Fitting a helical minibinder to a DUF2255 family protein

The site on this target, a DUF2255 family protein from unclassified Chloroflexota, posed a problem of mixed chemistry. Positively charged side chains shared the surface with aromatic rings and a loop of serine and glycine, so a binder had to contend with charge, nonpolar surface and polar backbone together. All structures and binding outcomes described here were predicted by computation, and none was measured.

Target sequence: MSFPPATLALLDRTAEVDIETRSAKGAAHRVPIWVVVDGEDVFVRTYRGDKSRWYRELRAAPGALVAGSKRIGVRAVPATDRESIRRTSDAYRAKYAKSGSLNSMLRQAVLDTTLRLEPA

Starting minibinder, 94 residues: DFDDDEEDDALERLFIASARASERGSPALVDLPELVEELRERSGGRLSSGEIFDAAMRIAASAEAGLSPEEIRARYPDDELVQALLEIYDERRQ

Backbone model:
Amino acid sequence: MSFPPATLALLDRTAEVDIETRSAKGAAHRVPIWVVVDGEDVFVRTYRGDKSRWYRELRAAPGALVAGSKRIGVRAVPATDRESIRRTSDAYRAKYAKSGSLNSMLRQAVLDTTLRLEPA
Amino acid sequence: DFDDDEEDDALERLFIASARASERGSPALVDLPELVEELRERSGGRLSSGEIFDAAMRIAASAEAGLSPEEIRARYPDDELVQALLEIYDERRQ
Repeated sequence: MSFPPATLALLDRTAEVDIETRSAKGAAHRVPIWVVVDGEDVFVRTYRGDKSRWYRELRAAPGALVAGSKRIGVRAVPATDRESIRRTSDAYRAKYAKSGSLNSMLRQAVLDTTLRLEPA
Repeated sequence: DFDDDEEDDALERLFIASARASERGSPALVDLPELVEELRERSGGRLSSGEIFDAAMRIAASAEAGLSPEEIRARYPDDELVQALLEIYDERRQ
């Protein structure tokens, strides 16, 4: 199961994408994050690991990406294999090359937070 | 009051603000969320988290407008939290 090509293109060109997640009690939360695309795959990381509410909630239940007017249902799959980590790092370098915050997403300490997002 | 989940969301928003500032203004103030976390830790919870985040956002906005750390210090001479964050920034560069 993969995202439509138009969805991948939208995510790839959107600098900051909102992630919407829900607590166990059902309350919705939305914050901006960085999302990257490599081929047909969508990857994310958090610079804060398990301290990040969206990361914890997305790992526990499906959420959504919001880019422009589009809401895209997603579920998270851990992607901690060496190749997924490399693809994600390379995609961050390509998309956010001009940002001084890029290195925060490339540090060894955050690599194991890599998630692949799939349609949900 | 500012609960732990509100702080987590604020740090995510600050990461984005820091990234924007570095792309458009002064790259010297990258990693504002790390400065905020350090100040919170040093204070042992004595300082208001909301006020620390507000100070960090003032720094980010000033940096996005092109102000250097020295110019930001001068703009907020009586803002103890801005000064404290910039002091941590200076320490990390050494």

Binder helix 1 supplied most of the starting interface. Its D5, D8 and D9 formed salt bridges among target R48, R53 and R56, F15 and I16 provided nonpolar contact, and S22 reached target G100. Helix 2 contributed V30, P33 and E37. Each trial made a substitution in the working design, meaning the best design up to that point.

In trial 1, F15Q ranked worse than the start and was dropped. The phenylalanine on helix 1 had nestled among target W34, Y47, S101, S104 and M105, whereas glutamine retained only Y47. A backbone hydrogen bond between binder A19 and target S101 also vanished. A polar amide was probably a poor replacement for the broad ring.

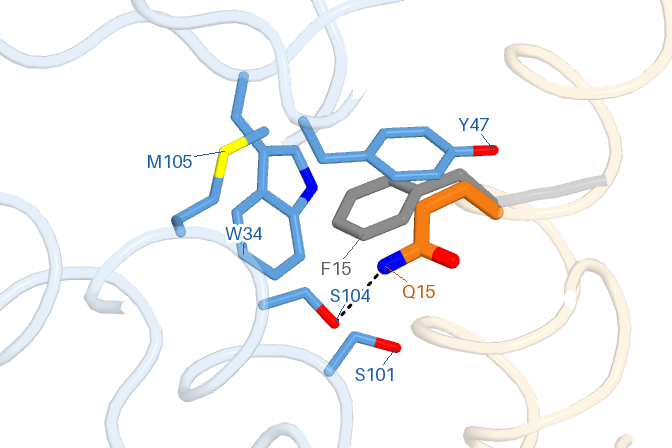
F15Q beside target W34, Y47, S101, S104 and M105, with the old side chain gray, the new one orange and target residues blue. Throughout, dashed lines are the polar contacts of just the one model drawn; some don't hold up in repeat predictions, and the text doesn't count them.

Trial 2, V30A, gave a better predicted binder and became the working design. Valine on helix 2 had touched target G100, and alanine touched S101 as well, although binder E37 lost its salt bridge to target R48. The smaller side chain may have let the helix settle against the loop.

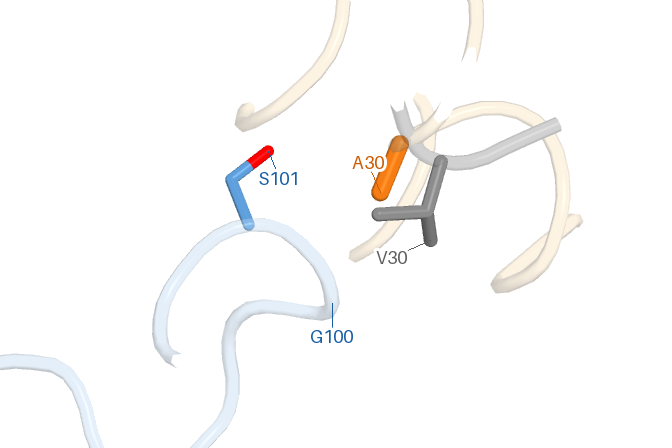
V30A with target G100 and S101.

With S22V in trial 3, the design ranked far worse, so serine stayed. It had hydrogen bonded to the backbone of target G100, while valine, lacking a hydroxyl, merely rested there. Binder E12 also lost its hydrogen bond to target W54, and binder A30 its contact with target S101.

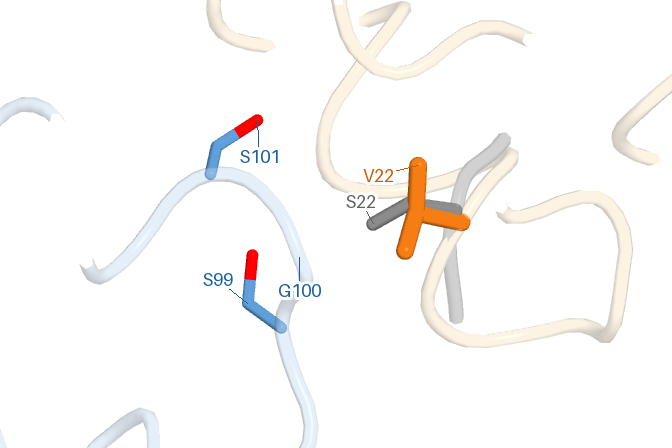
S22V beside target S99, G100 and S101.

Trial 4 introduced L11F, which ranked better and joined V30A in the working design. Both residues, on helix 1, made a backbone hydrogen bond with target Y47 and lay against target R48. Elsewhere, binder D8 gained contact with target K51. Aromatic rings can stack favorably on arginine, but the unchanged local contacts left the cause uncertain.

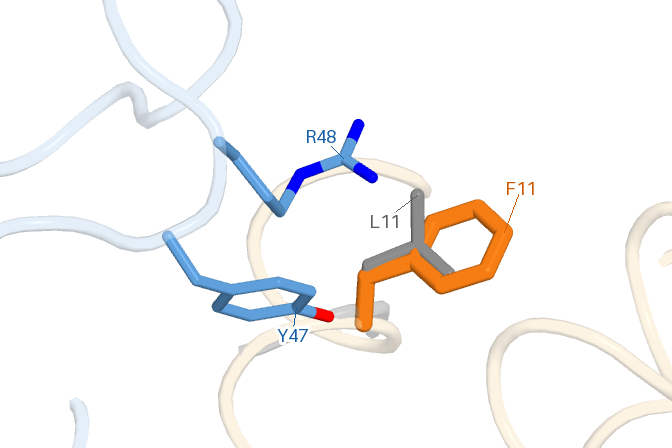
L11F with target Y47 and R48.

Trial 5 repeated S22V with F11 present, and the result was a far poorer predicted binder that was discarded. Again the hydrogen bond to target G100 disappeared, along with the contact between binder A30 and target S101. The repetition suggested that a branched, nonpolar side chain disturbed the fit of both helices against this loop.

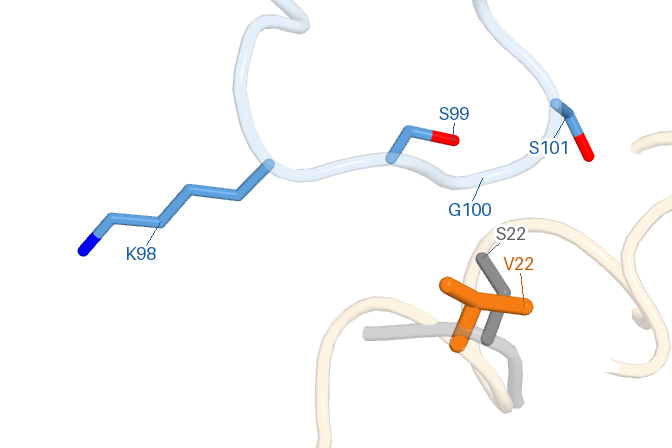
S22V alongside target K98, S99, G100 and S101.

R40K, in trial 6, ranked about the same and was not adopted. Neither side chain on helix 2 engaged the target consistently. Elsewhere, binder E12 gained a hydrogen bond to target T46, and binder D8 lost its salt bridge to target R56.

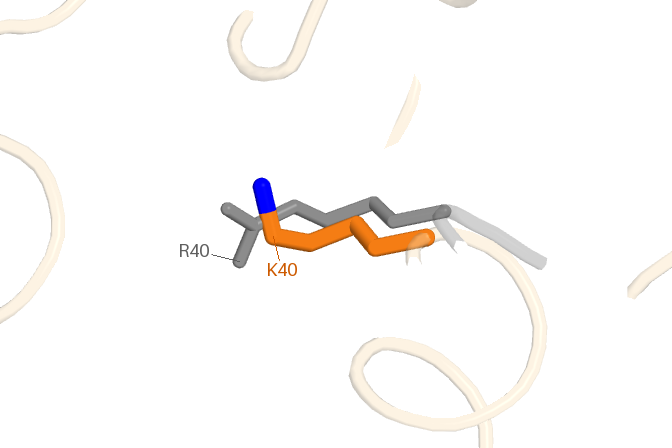
R40K, with no target residue near enough to draw.

In trial 7, S22D ranked worse and was set aside. Aspartate preserved the hydrogen bond to the target G100 backbone, and the shifts at binder E12 and D8 matched those of the neutral trial 6. The contacts therefore did not explain the decline, though pulling a charged group partly out of water might have been costly.

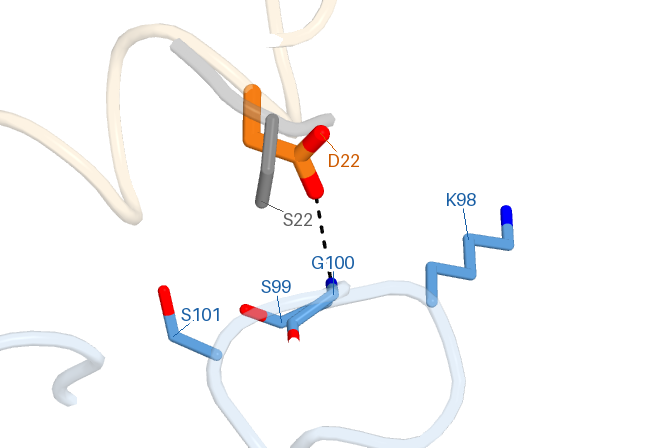
S22D near target K98, S99, G100 and S101.

D5K produced a poorer predicted binder in trial 8, and aspartate was retained. Early in helix 1, it had formed salt bridges with target R53 and R56, whereas lysine only grazed R53. Binder D8 also lost contact with target K51. Repulsion between like charges was the likely cause.

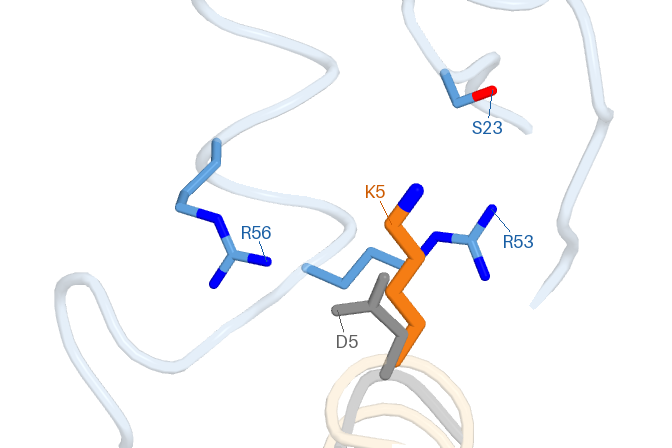
D5K with target S23, R53 and R56.

Trial 9, I16L, left the ranking essentially unchanged and was not carried forward. Both isomers touched target E16 and P32, but leucine exchanged target I33 for W34, and binder R20 gained contact with target E16. This position on helix 1 apparently accepted either nonpolar shape.

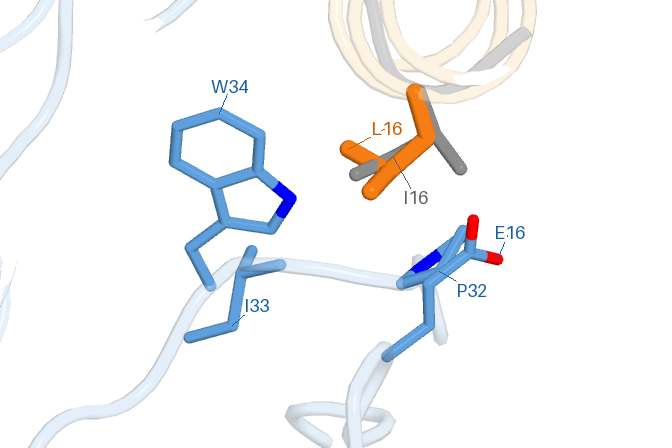
I16L among target E16, P32, I33 and W34.

P33Y ranked worse in trial 10, so proline remained. From helix 2, proline had only brushed target Y47, while tyrosine lay against it. New hydrogen bonds linked binder S22, A30 and D31 to target S99, S101 and S104, respectively, but binder D8 no longer rested on target K51, nor A30 on S101. The large ring may have shifted the interface, and the added hydrogen bonds were no guide to the outcome.

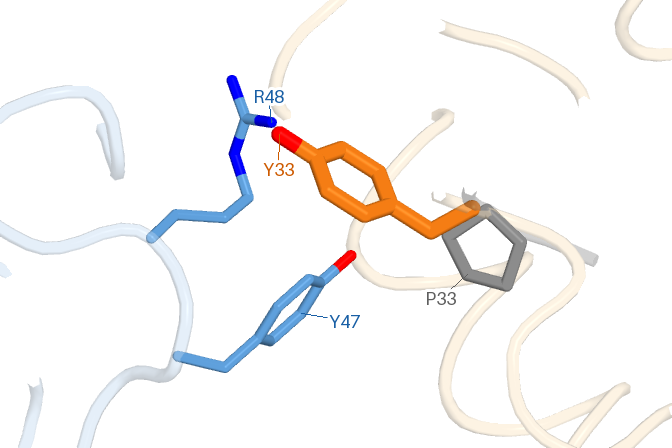
P33Y beside target Y47 and R48.

Trial 11, F11D, yielded a far poorer predicted binder and was rejected. Aspartate kept the backbone hydrogen bond with target Y47 and the contact with R48, and even added a salt bridge to that arginine. Binder P33 also settled against target Y47. These gains gave no explanation for so large a decline.

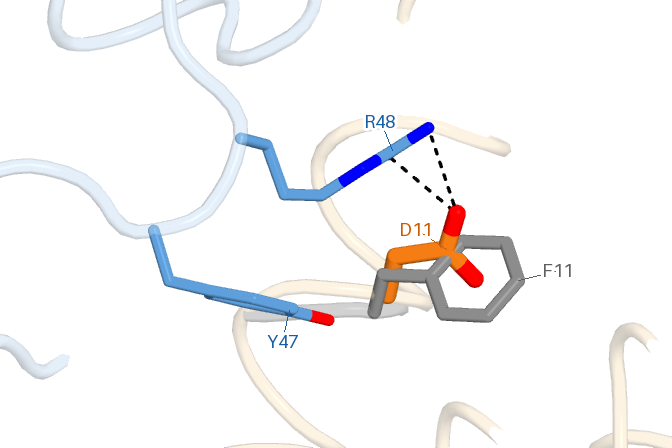
F11D with target Y47 and R48.

In trial 12, D5E ranked about level with the working design, which stayed as it was. Glutamate kept the contact and salt bridge with target R53 and added a backbone hydrogen bond there, but lost the bridge to target R56. Taken with D5K, this suggested that charge mattered more than length here.

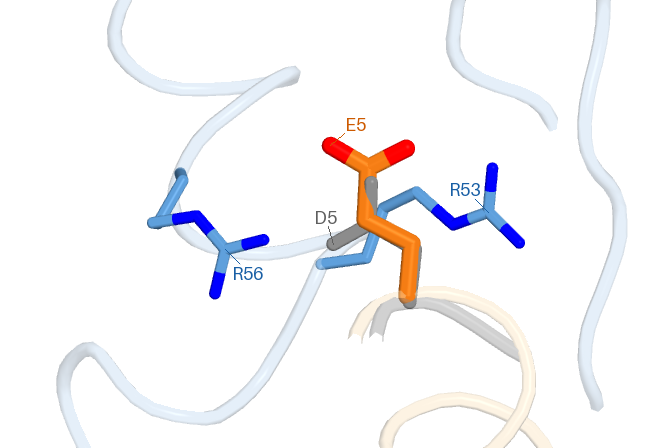
D5E beside target R53 and R56.

F11E, in trial 13, was a comparable predicted binder, and phenylalanine stayed. The interactions with target Y47 and R48 persisted. Binder D8 left target K51 and engaged R53, while binder D5 lost its packing against R53 and its bridge to R56. A ring was thus not essential at position 11, nor was negative charge forbidden. Perhaps glutamate, being longer than aspartate, could lie along the arginine while keeping its charge in water.

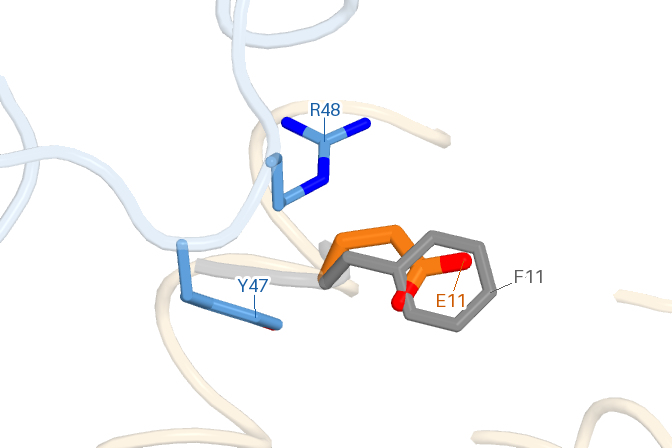
F11E alongside target Y47 and R48.

Trial 14 made S18F, which ranked far worse and was dropped. The serine on helix 1 had scarcely reached target S101, and phenylalanine pressed against target G100. Binder A30 lost contact with target S101, and binder E12 with target V31, as though the ring had wedged the partners apart.

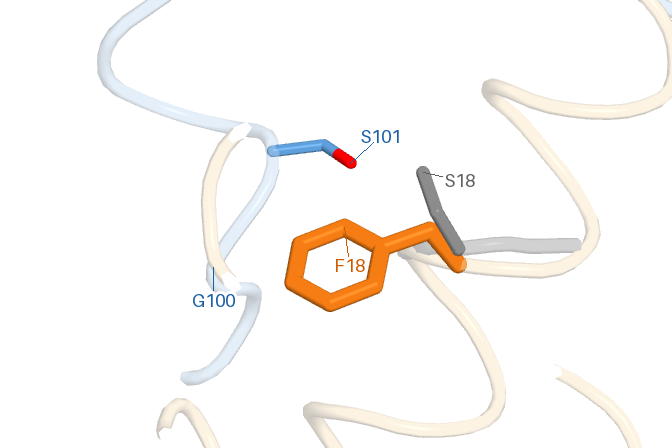
S18F with target G100 and S101.

In trial 15, F15K made a far poorer predicted binder and was not kept. Lysine touched target Y47 and hydrogen bonded to S104, but gave up the ring's packing against W34, S101, S104 and M105. Binder A30 traded packing for a backbone hydrogen bond at target S101, and binder R20 gained contact with target E16. As with glutamine, a polar side chain seemed ill suited to this largely nonpolar pocket.

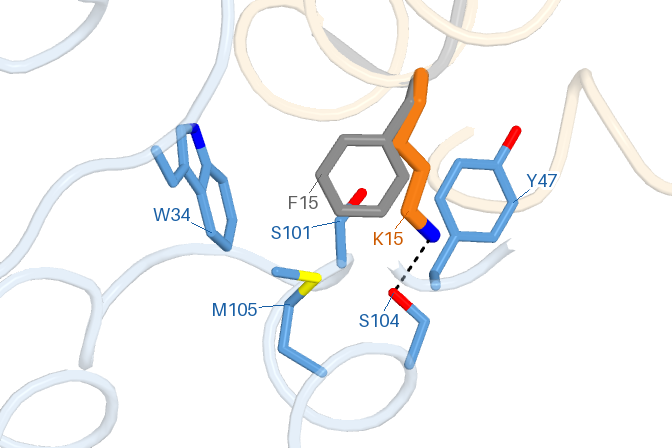
F15K among target W34, Y47, S101, S104 and M105.

E12D ranked better in trial 16 and entered the working design. Glutamate on helix 1 had touched target V31 and W54 and hydrogen bonded to S52 and W54. Aspartate engaged only S52, through packing and a hydrogen bond, while binder R13 now lay against target V31. The shorter acid may have reached S52 with less strain and left room for its neighbor.

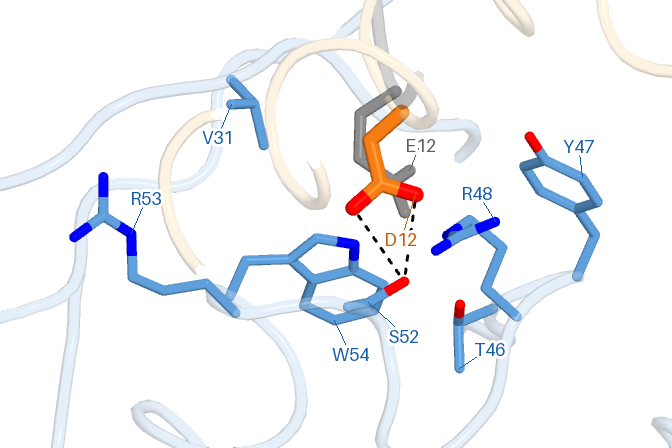
E12D with nearby target residues, including V31, S52 and W54.

The best design overall was V30A/L11F/E12D, a far better predicted binder than the start, with a confidently modelled interface.

Final sequence: DFDDDEEDDAFDRLFIASARASERGSPALADLPELVEELRERSGGRLSSGEIFDAAMRIAASAEAGLSPEEIRARYPDDELVQALLEIYDERRQ

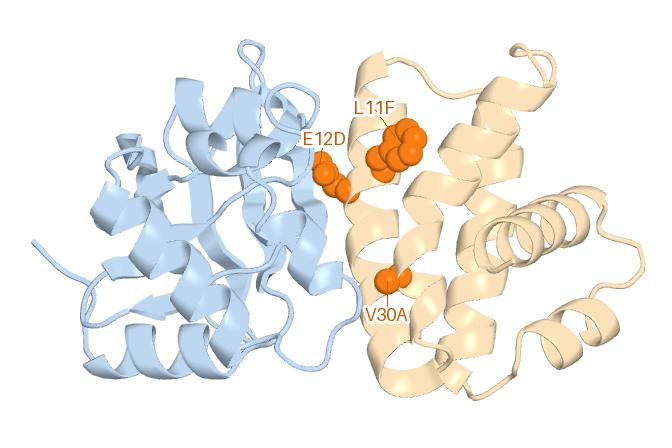
The final complex, with the target pale blue, the binder pale orange and side chains that differ from the start as orange spheres.

The predictions favored an interface carried by binder helix 1. They called for an acid at position 5 facing the target's arginines, alongside the untested D8 and D9, and for phenylalanine at 15 among target W34, Y47 and M105. Binder position 11 suited phenylalanine or glutamate, 12 preferred aspartate to glutamate, and 16 accepted isoleucine or leucine. Near the target loop around G100, they favored small binder residues: serine at 18 and 22, and alanine at 30. The things to avoid were aromatic bulk at 18 or 33, valine or aspartate at 22, lysine at 5, aspartate at 11, and polar replacements at 15, even where these added a hydrogen bond or salt bridge.